Designing an antibody Fv against ApaG

The target is Protein ApaG from Gammaproteobacteria.

Target sequence: MSDYQIKVDIKTEYLPRQSEPRKQQYAFAYHIAIANQGSESAQLISRHWIIIDGNQARQEVKGQGVVGEQPLITPGETFRYSSGVILETEVGTMSGTYHMLSETGTPFDAPIPTFLLAIPNAVH

Starting heavy chain (HC) and light chain (LC), each numbered sequentially: VH: QITLKESGPTLVKPTQTLTLTCTVSGFSLTRYSVHWIRQPPGKALEWLGVIWAGGNTDYNAAFMSRLTITKDNSKNQVVLTMNNMDPVDTATYYCARFRYYGKDPNYWGQGTLVTVSS VL: DIQMTQSPSSLSASVGDRVTITCKASQDIIFHLAWYQQKPGKAPKLLIYDAARRETGVPDRFSGSGYGTDFTFTISSLQPEDIATYFCQQYDDLARTFGQGTKLEIK

Modelled complex:
Amino acid sequence: MSDYQIKVDIKTEYLPRQSEPRKQQYAFAYHIAIANQGSESAQLISRHWIIIDGNQARQEVKGQGVVGEQPLITPGETFRYSSGVILETEVGTMSGTYHMLSETGTPFDAPIPTFLLAIPNAVH
Amino acid sequence: QITLKESGPTLVKPTQTLTLTCTVSGFSLTRYSVHWIRQPPGKALEWLGVIWAGGNTDYNAAFMSRLTITKDNSKNQVVLTMNNMDPVDTATYYCARFRYYGKDPNYWGQGTLVTVSS
Amino acid sequence: DIQMTQSPSSLSASVGDRVTITCKASQDIIFHLAWYQQKPGKAPKLLIYDAARRETGVPDRFSGSGYGTDFTFTISSLQPEDIATYFCQQYDDLARTFGQGTKLEIK
Repeated sequence: MSDYQIKVDIKTEYLPRQSEPRKQQYAFAYHIAIANQGSESAQLISRHWIIIDGNQARQEVKGQGVVGEQPLITPGETFRYSSGVILETEVGTMSGTYHMLSETGTPFDAPIPTFLLAIPNAVH
Repeated sequence: QITLKESGPTLVKPTQTLTLTCTVSGFSLTRYSVHWIRQPPGKALEWLGVIWAGGNTDYNAAFMSRLTITKDNSKNQVVLTMNNMDPVDTATYYCARFRYYGKDPNYWGQGTLVTVSS
Repeated sequence: DIQMTQSPSSLSASVGDRVTITCKASQDIIFHLAWYQQKPGKAPKLLIYDAARRETGVPDRFSGSGYGTDFTFTISSLQPEDIATYFCQQYDDLARTFGQGTKLEIK
């Protein structure tokens, strides 16, 4: 199976009430839609995130499932969830991989496209 | 209508194996996970484990040595097996479908009280 | 496992009072926290998810807030039918864990 069969769309949101800029803590939500555009069902097993802040500091996050789930996503179905991250800078990026298992037992990776995290007045 | 219902023995002797069946209706076990949770009388809820839509399982580490969750998708049944029961395992046992994201609500069975006593 | 510490363990208040219950997680769970109401002999009922979002049909006197490790549940004006045990539950990882519960009584 090919990565092009799983489409990942992301919307981001700055969270000012959960941020503390005086302590260099900038909180963001990201809202993810995972669409199965292929012909076989696929289960999300784990995730791997790469987070780069505005100082080029790199963090990696690995975990089982998302939001306490290992959803099975059938052809034409979209699974949606929200999560968050705190950066030490006003801007940064996230990218990564969902590790998937097809209904026939074949493991494959679904790439998460790089997306921007920025407070409202930091990028024009 | 989405329902989950626990069934099985209400009295088990110490050292015996408990087997509980969760029968689901209104959704497919090939699409949704089912969780088992218990609540000892007057105490907090304890998550026991989950069987995912794909058939893989995850268990609470405290119980994993004596806990097995299986399912039969065609019979709409999820089965909890717990070996070597002890009086401290006396609790109400629930099966539940948890899906907080999107528009899917949270569904619980009515629960079944299992008493472990000589 | 992520431990959830809830306080207080019990609470007595009058109709119309503002009630506040807290949960603390042993590690960062972002906003992946739910609040449940459980009445005697009944399965738990979901009230709040994602720390602050009300489930459909839940009265607006119930609210939640928090991010990271510290979370708050509030009943803005206590009603007689709100007698129950309330507890939090995290879903940041696969192993769901629950707070110990707060038994709420009306004076």

All structures and outcomes here are computed predictions, plausible but not checked by measurement.

Q: What does LC I30T, in CDR-L1, do?

A: The modelled interaction gets stronger, and the edit is carried forward. The smaller, more polar threonine rests against target G84, just as isoleucine does, so its own contact does not explain the gain. A small adjustment in fit may, since framework residue LC Y67 now meets target G84 and LC R96 packs against target G68.

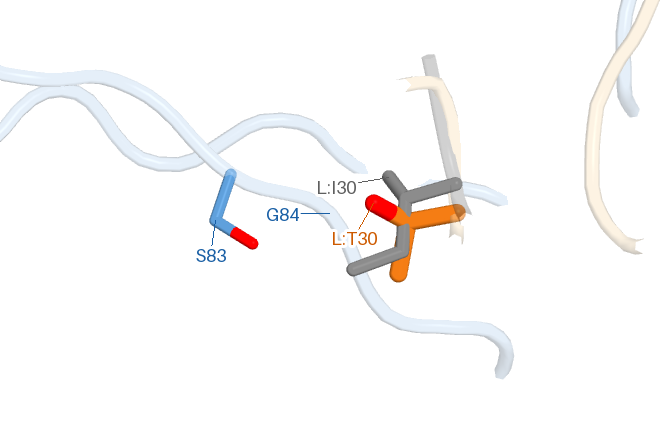
LC I30T beside target S83 and G84, with the old side chain gray, the new one orange and target residues blue. These views use one predicted model apiece and draw its polar contacts as dashes; only those that persist from model to model count as bonds in the text.

Q: What happens with HC A53T in CDR-H2 and LC D93L in CDR-L3 together?

A: This mutant has a far weaker modelled interaction than the best design so far and is dropped. Beforehand, HC A53 sits against target L72 and LC D93 grazes target G68. Afterward, the antibody cannot be placed reliably on the target, leaving no contacts to interpret and no way to blame either edit alone.

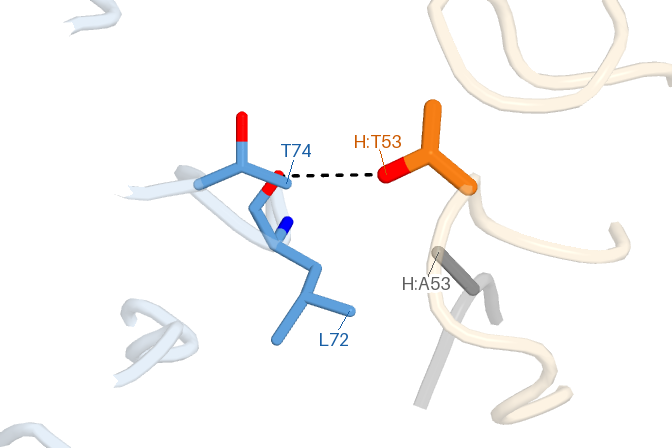
HC A53T with target L72 and T74.

Q: How does HC Y101Q, in CDR-H3, fare?

A: It strengthens the modelled interaction and joins LC I30T in the best design so far. The tyrosine lies against target R80 and Y81, whereas the glutamine only brushes target T78 and R80. A flexible polar side chain may suit this strand better than a bulky ring, but such light contacts do not account for the improvement.

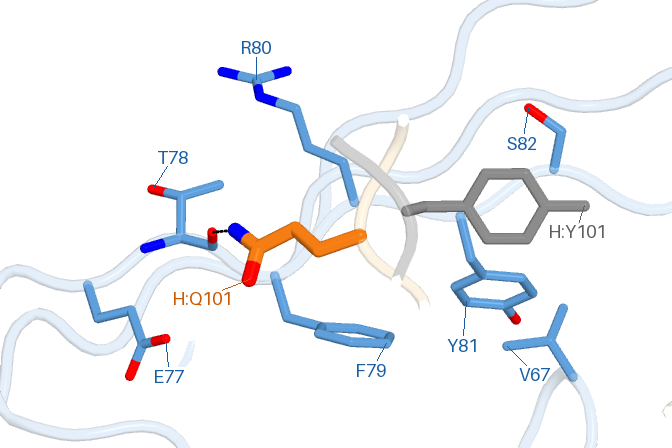
HC Y101Q with target V67 and the stretch from E77 to S82.

Q: What comes of pairing HC F98R in CDR-H3 with LC F31N in CDR-L1?

A: The modelled interaction gets much weaker, and neither edit is kept. HC F98 hardly reaches target E69, while arginine forms a salt bridge with it and a hydrogen bond to the backbone of target V67. However, LC F31 gives up its packing against target S82 and S83, and asparagine finds no lasting contact. HC R31 also loses its packing with target T74, and LC Y67 its contacts with target V85 and I86. These losses may outweigh the new salt bridge, though the edits' effects cannot be separated.

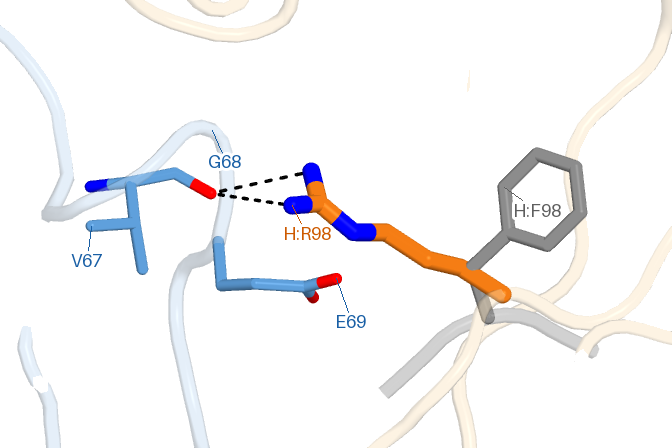
HC F98R with target V67, G68 and E69.

Q: What about HC R31D in CDR-H1 along with HC A53G in CDR-H2?

A: The result is a far weaker modelled interaction, so both are discarded. HC R31 leans on target T74 and forms a salt bridge with target E77; aspartate instead puts a negative charge near that glutamate. Glycine removes the methyl group with which HC A53 touches target L72. Charge repulsion and lost hydrophobic packing are both plausible causes, despite an added contact between LC Y67 and target G84.

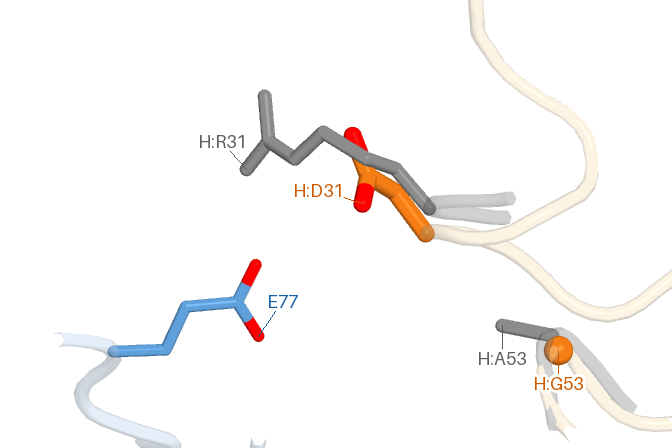
HC R31D and HC A53G with target E77, the old binder overlaid on the new pose.

Q: What is the effect of LC T30K in CDR-L1?

A: The modelled interaction is essentially unchanged, and threonine stays. Lysine keeps the packing against target G84 but brings its positive charge near target R47. Any repulsion seems small or offset, perhaps because the flexible side chain can turn toward water.

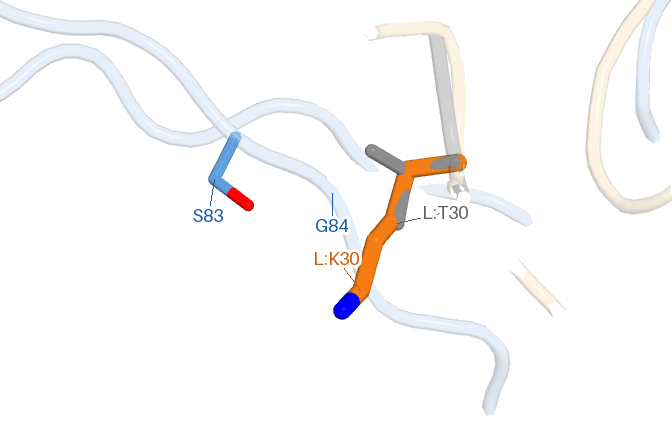
LC T30K with target S83 and G84.

Q: How does the design respond to LC F31Y in CDR-L1?

A: Its modelled interaction weakens sharply, so phenylalanine remains. Phenylalanine covers target S82 and S83, but tyrosine retains only S82. Elsewhere, HC R31 stops packing against target T74, while HC Y100 picks up target P71. Tyrosine adds only a hydroxyl, which suggests that the ring's fit here tolerates little extra length or polarity.

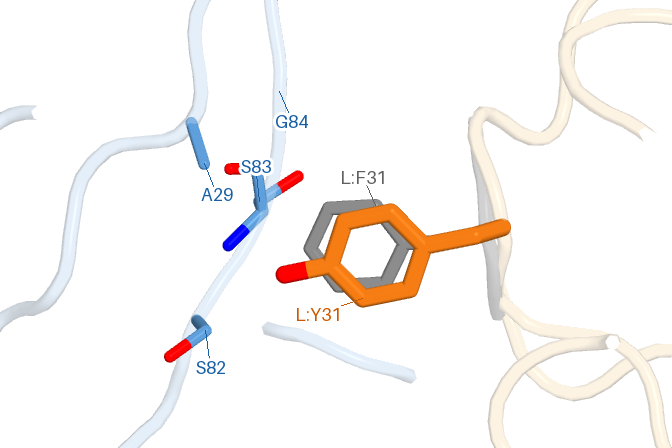
LC F31Y with target A29, S82, S83 and G84.

Q: What follows from HC N56Q in CDR-H2?

A: The modelled interaction gets weaker, and the mutant is set aside. Asparagine hydrogen-bonds to target Q43 and Q70, whereas glutamine merely skims Q43. The extra methylene probably carries the amide out of position. New contacts from HC Y100 to target P71, and from LC F31 and LC Y67 to target G84, apparently do not compensate.

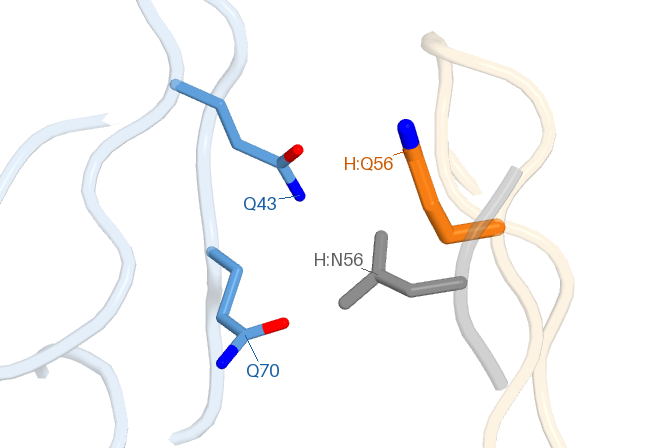
HC N56Q with target Q43 and Q70.

Q: What do HC G54L in CDR-H2 and HC G102P in CDR-H3 do together?

A: They make the modelled interaction stronger, and both enter the best design so far. HC G54 only grazes target Q43, and HC G102 has no stable target contact. Leucine now packs against target L72 and E103, and proline against target R80. HC S33 and HC H35 gain hydrogen bonds to target E69, and HC Y100 meets target P71, although HC N56 loses its bond to target Q70. Both edits add nonpolar surface and may steady their loops by replacing flexible glycines, but neither can be credited alone.

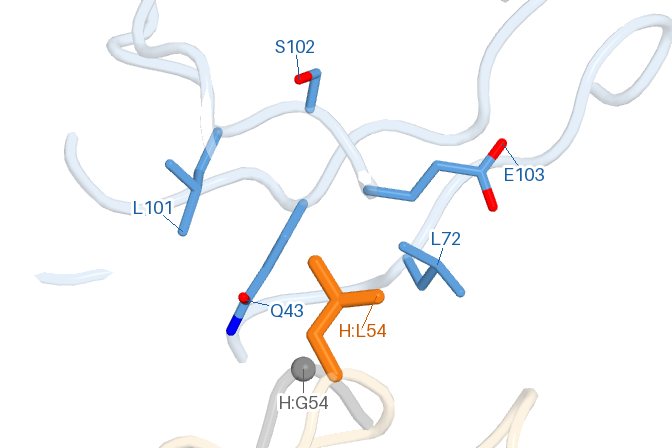
HC G54L with target Q43, L72, L101, S102 and E103.

Q: How does LC D92I, in CDR-L3, turn out?

A: It gives a weaker modelled interaction than the best design so far and is not kept. Aspartate lightly touches target R47, and isoleucine makes only glancing contact with target R47, V67 and G68. Meanwhile, LC H32 loses its packing against target V67 and its hydrogen bond to the backbone of target S82. The aspartate may help position that histidine, besides complementing the charge of target R47.

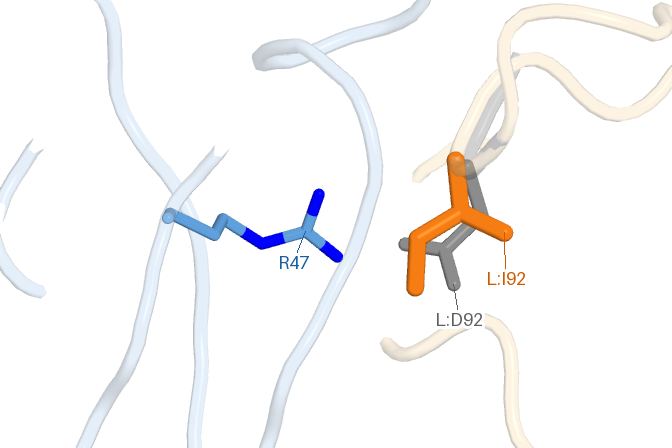
LC D92I with target R47.

Q: What happens when HC W52G in CDR-H2 is combined with LC H32N in CDR-L1?

A: The modelled interaction weakens, and both edits are left behind. Tryptophan lies across target E69 and Q70 and hydrogen-bonds to Q70, while glycine just brushes target Q43. LC H32 trades packing against target V67 and S83, and a bond to the S82 backbone, for an asparagine hydrogen bond to S83. Among other shifts, HC S33 loses its bond to target E69 and HC N56 regains one to target Q70. Both edits remove ring packing, so either could contribute.

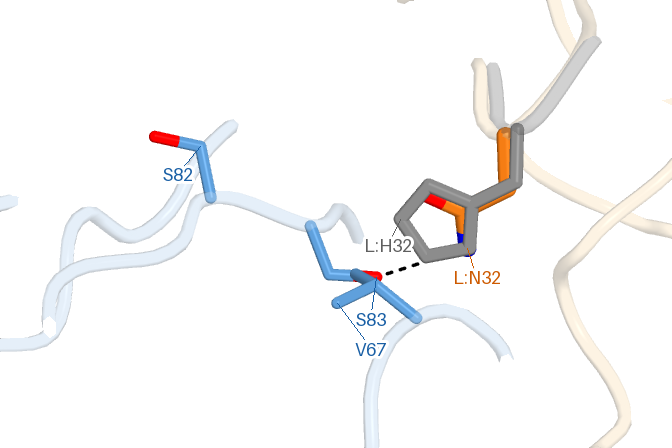
LC H32N with target V67, S82 and S83.

Q: What does LC Y91L, in CDR-L3, change?

A: The modelled interaction becomes weaker, so tyrosine is retained. The backbone hydrogen bond to target G68 survives, but leucine does not reproduce the ring's packing against target V67. HC S33 and HC H35 lose their bonds to target E69, as does HC W52 to target Q70, although HC L54 and HC N56 gain contacts. The tyrosine may help seat both chains around this target loop.

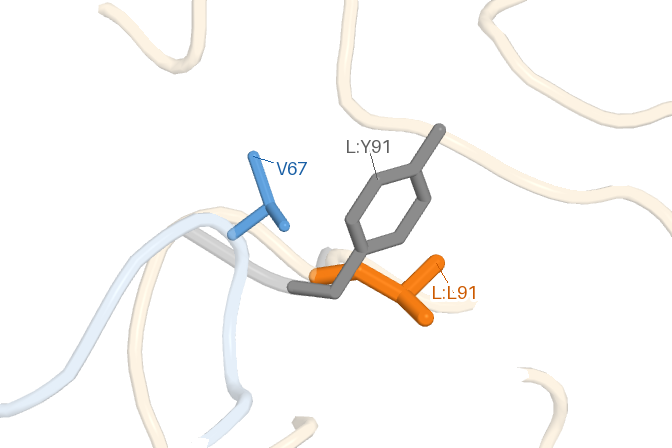
LC Y91L with target V67.

Q: How does HC W52G fare on its own?

A: This mutant's modelled interaction is weaker, and tryptophan stays. The ring's contacts with target E69 and Q70 again give way to a faint touch on target Q43, and HC S33 loses its bond to E69. Gains such as HC L54 reaching target L101 do not appear to replace that broad surface. This edit alone could explain the paired mutant's decline, leaving the effect of LC H32N unresolved.

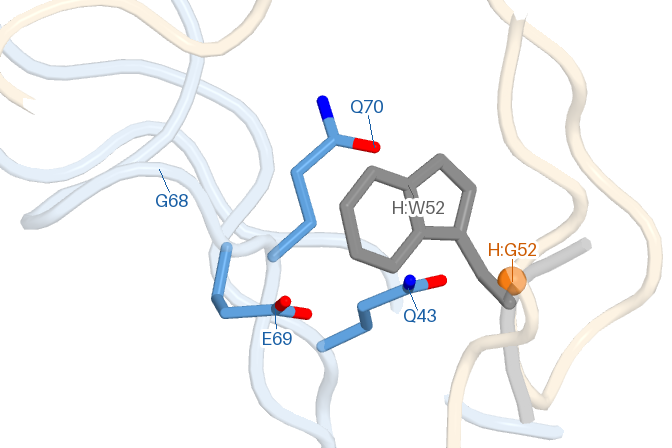
HC W52G with target Q43, G68, E69 and Q70.

Q: What results from LC F31T in CDR-L1?

A: The modelled interaction gets weaker, and the edit is dropped. Packing against target S82 and S83 disappears, and threonine holds no consistent contact, though LC Y67 gains a hydrogen bond to the backbone of target G84. Threonine, like asparagine, seems too short to reach the strand, while the tyrosine mutant suggests that having a ring is not sufficient.

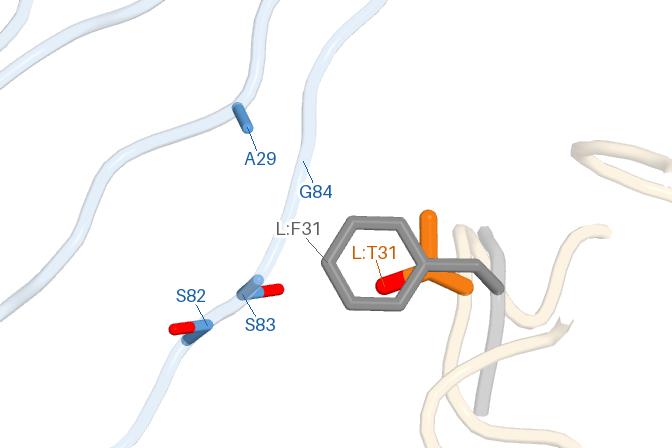
LC F31T with target A29, S82, S83 and G84.

The best design overall carries LC I30T, HC Y101Q, HC G54L and HC G102P. Its modelled interaction is far stronger than the starting design's, and its interface is predicted with confidence.

Final sequence: VH: QITLKESGPTLVKPTQTLTLTCTVSGFSLTRYSVHWIRQPPGKALEWLGVIWALGNTDYNAAFMSRLTITKDNSKNQVVLTMNNMDPVDTATYYCARFRYQPKDPNYWGQGTLVTVSS VL: DIQMTQSPSSLSASVGDRVTITCKASQDITFHLAWYQQKPGKAPKLLIYDAARRETGVPDRFSGSGYGTDFTFTISSLQPEDIATYFCQQYDDLARTFGQGTKLEIK

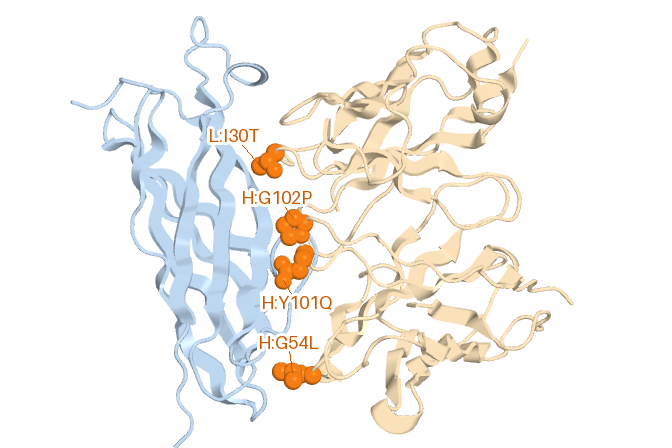
The whole final complex, with the target pale blue, the binder pale orange and side chains that differ from the start as orange spheres.

Against ApaG, the predictions favor surrounding the target loop from V67 to L72 with aromatic packing and polar partners. HC W52 and LC Y91 supply rings, and LC L94 adds nonpolar contact. Target E69 takes a salt bridge from LC R96 and hydrogen bonds from HC S33 and HC H35. Nearby, the predictions favor positive HC R31 facing target E77, nonpolar HC A53 and HC L54 against target L72, and the short amide of HC N56 at target Q43.

Along the target strand from T78 to I86, the favored design has HC Q101 hydrogen-bonding to the backbone of target T78 and R80, HC P102 against R80, and LC F31, LC H32 and LC Y67 covering the stretch beyond. Threonine or lysine suits LC position 30. Support for HC R31, HC A53, HC L54 and HC P102 comes from paired edits only.

The predictions argue against removing the rings of HC W52 or LC Y91, shrinking LC F31 or adding a hydroxyl to it, lengthening HC N56, replacing LC D92 with isoleucine and, probably, placing a negative charge beside target E77.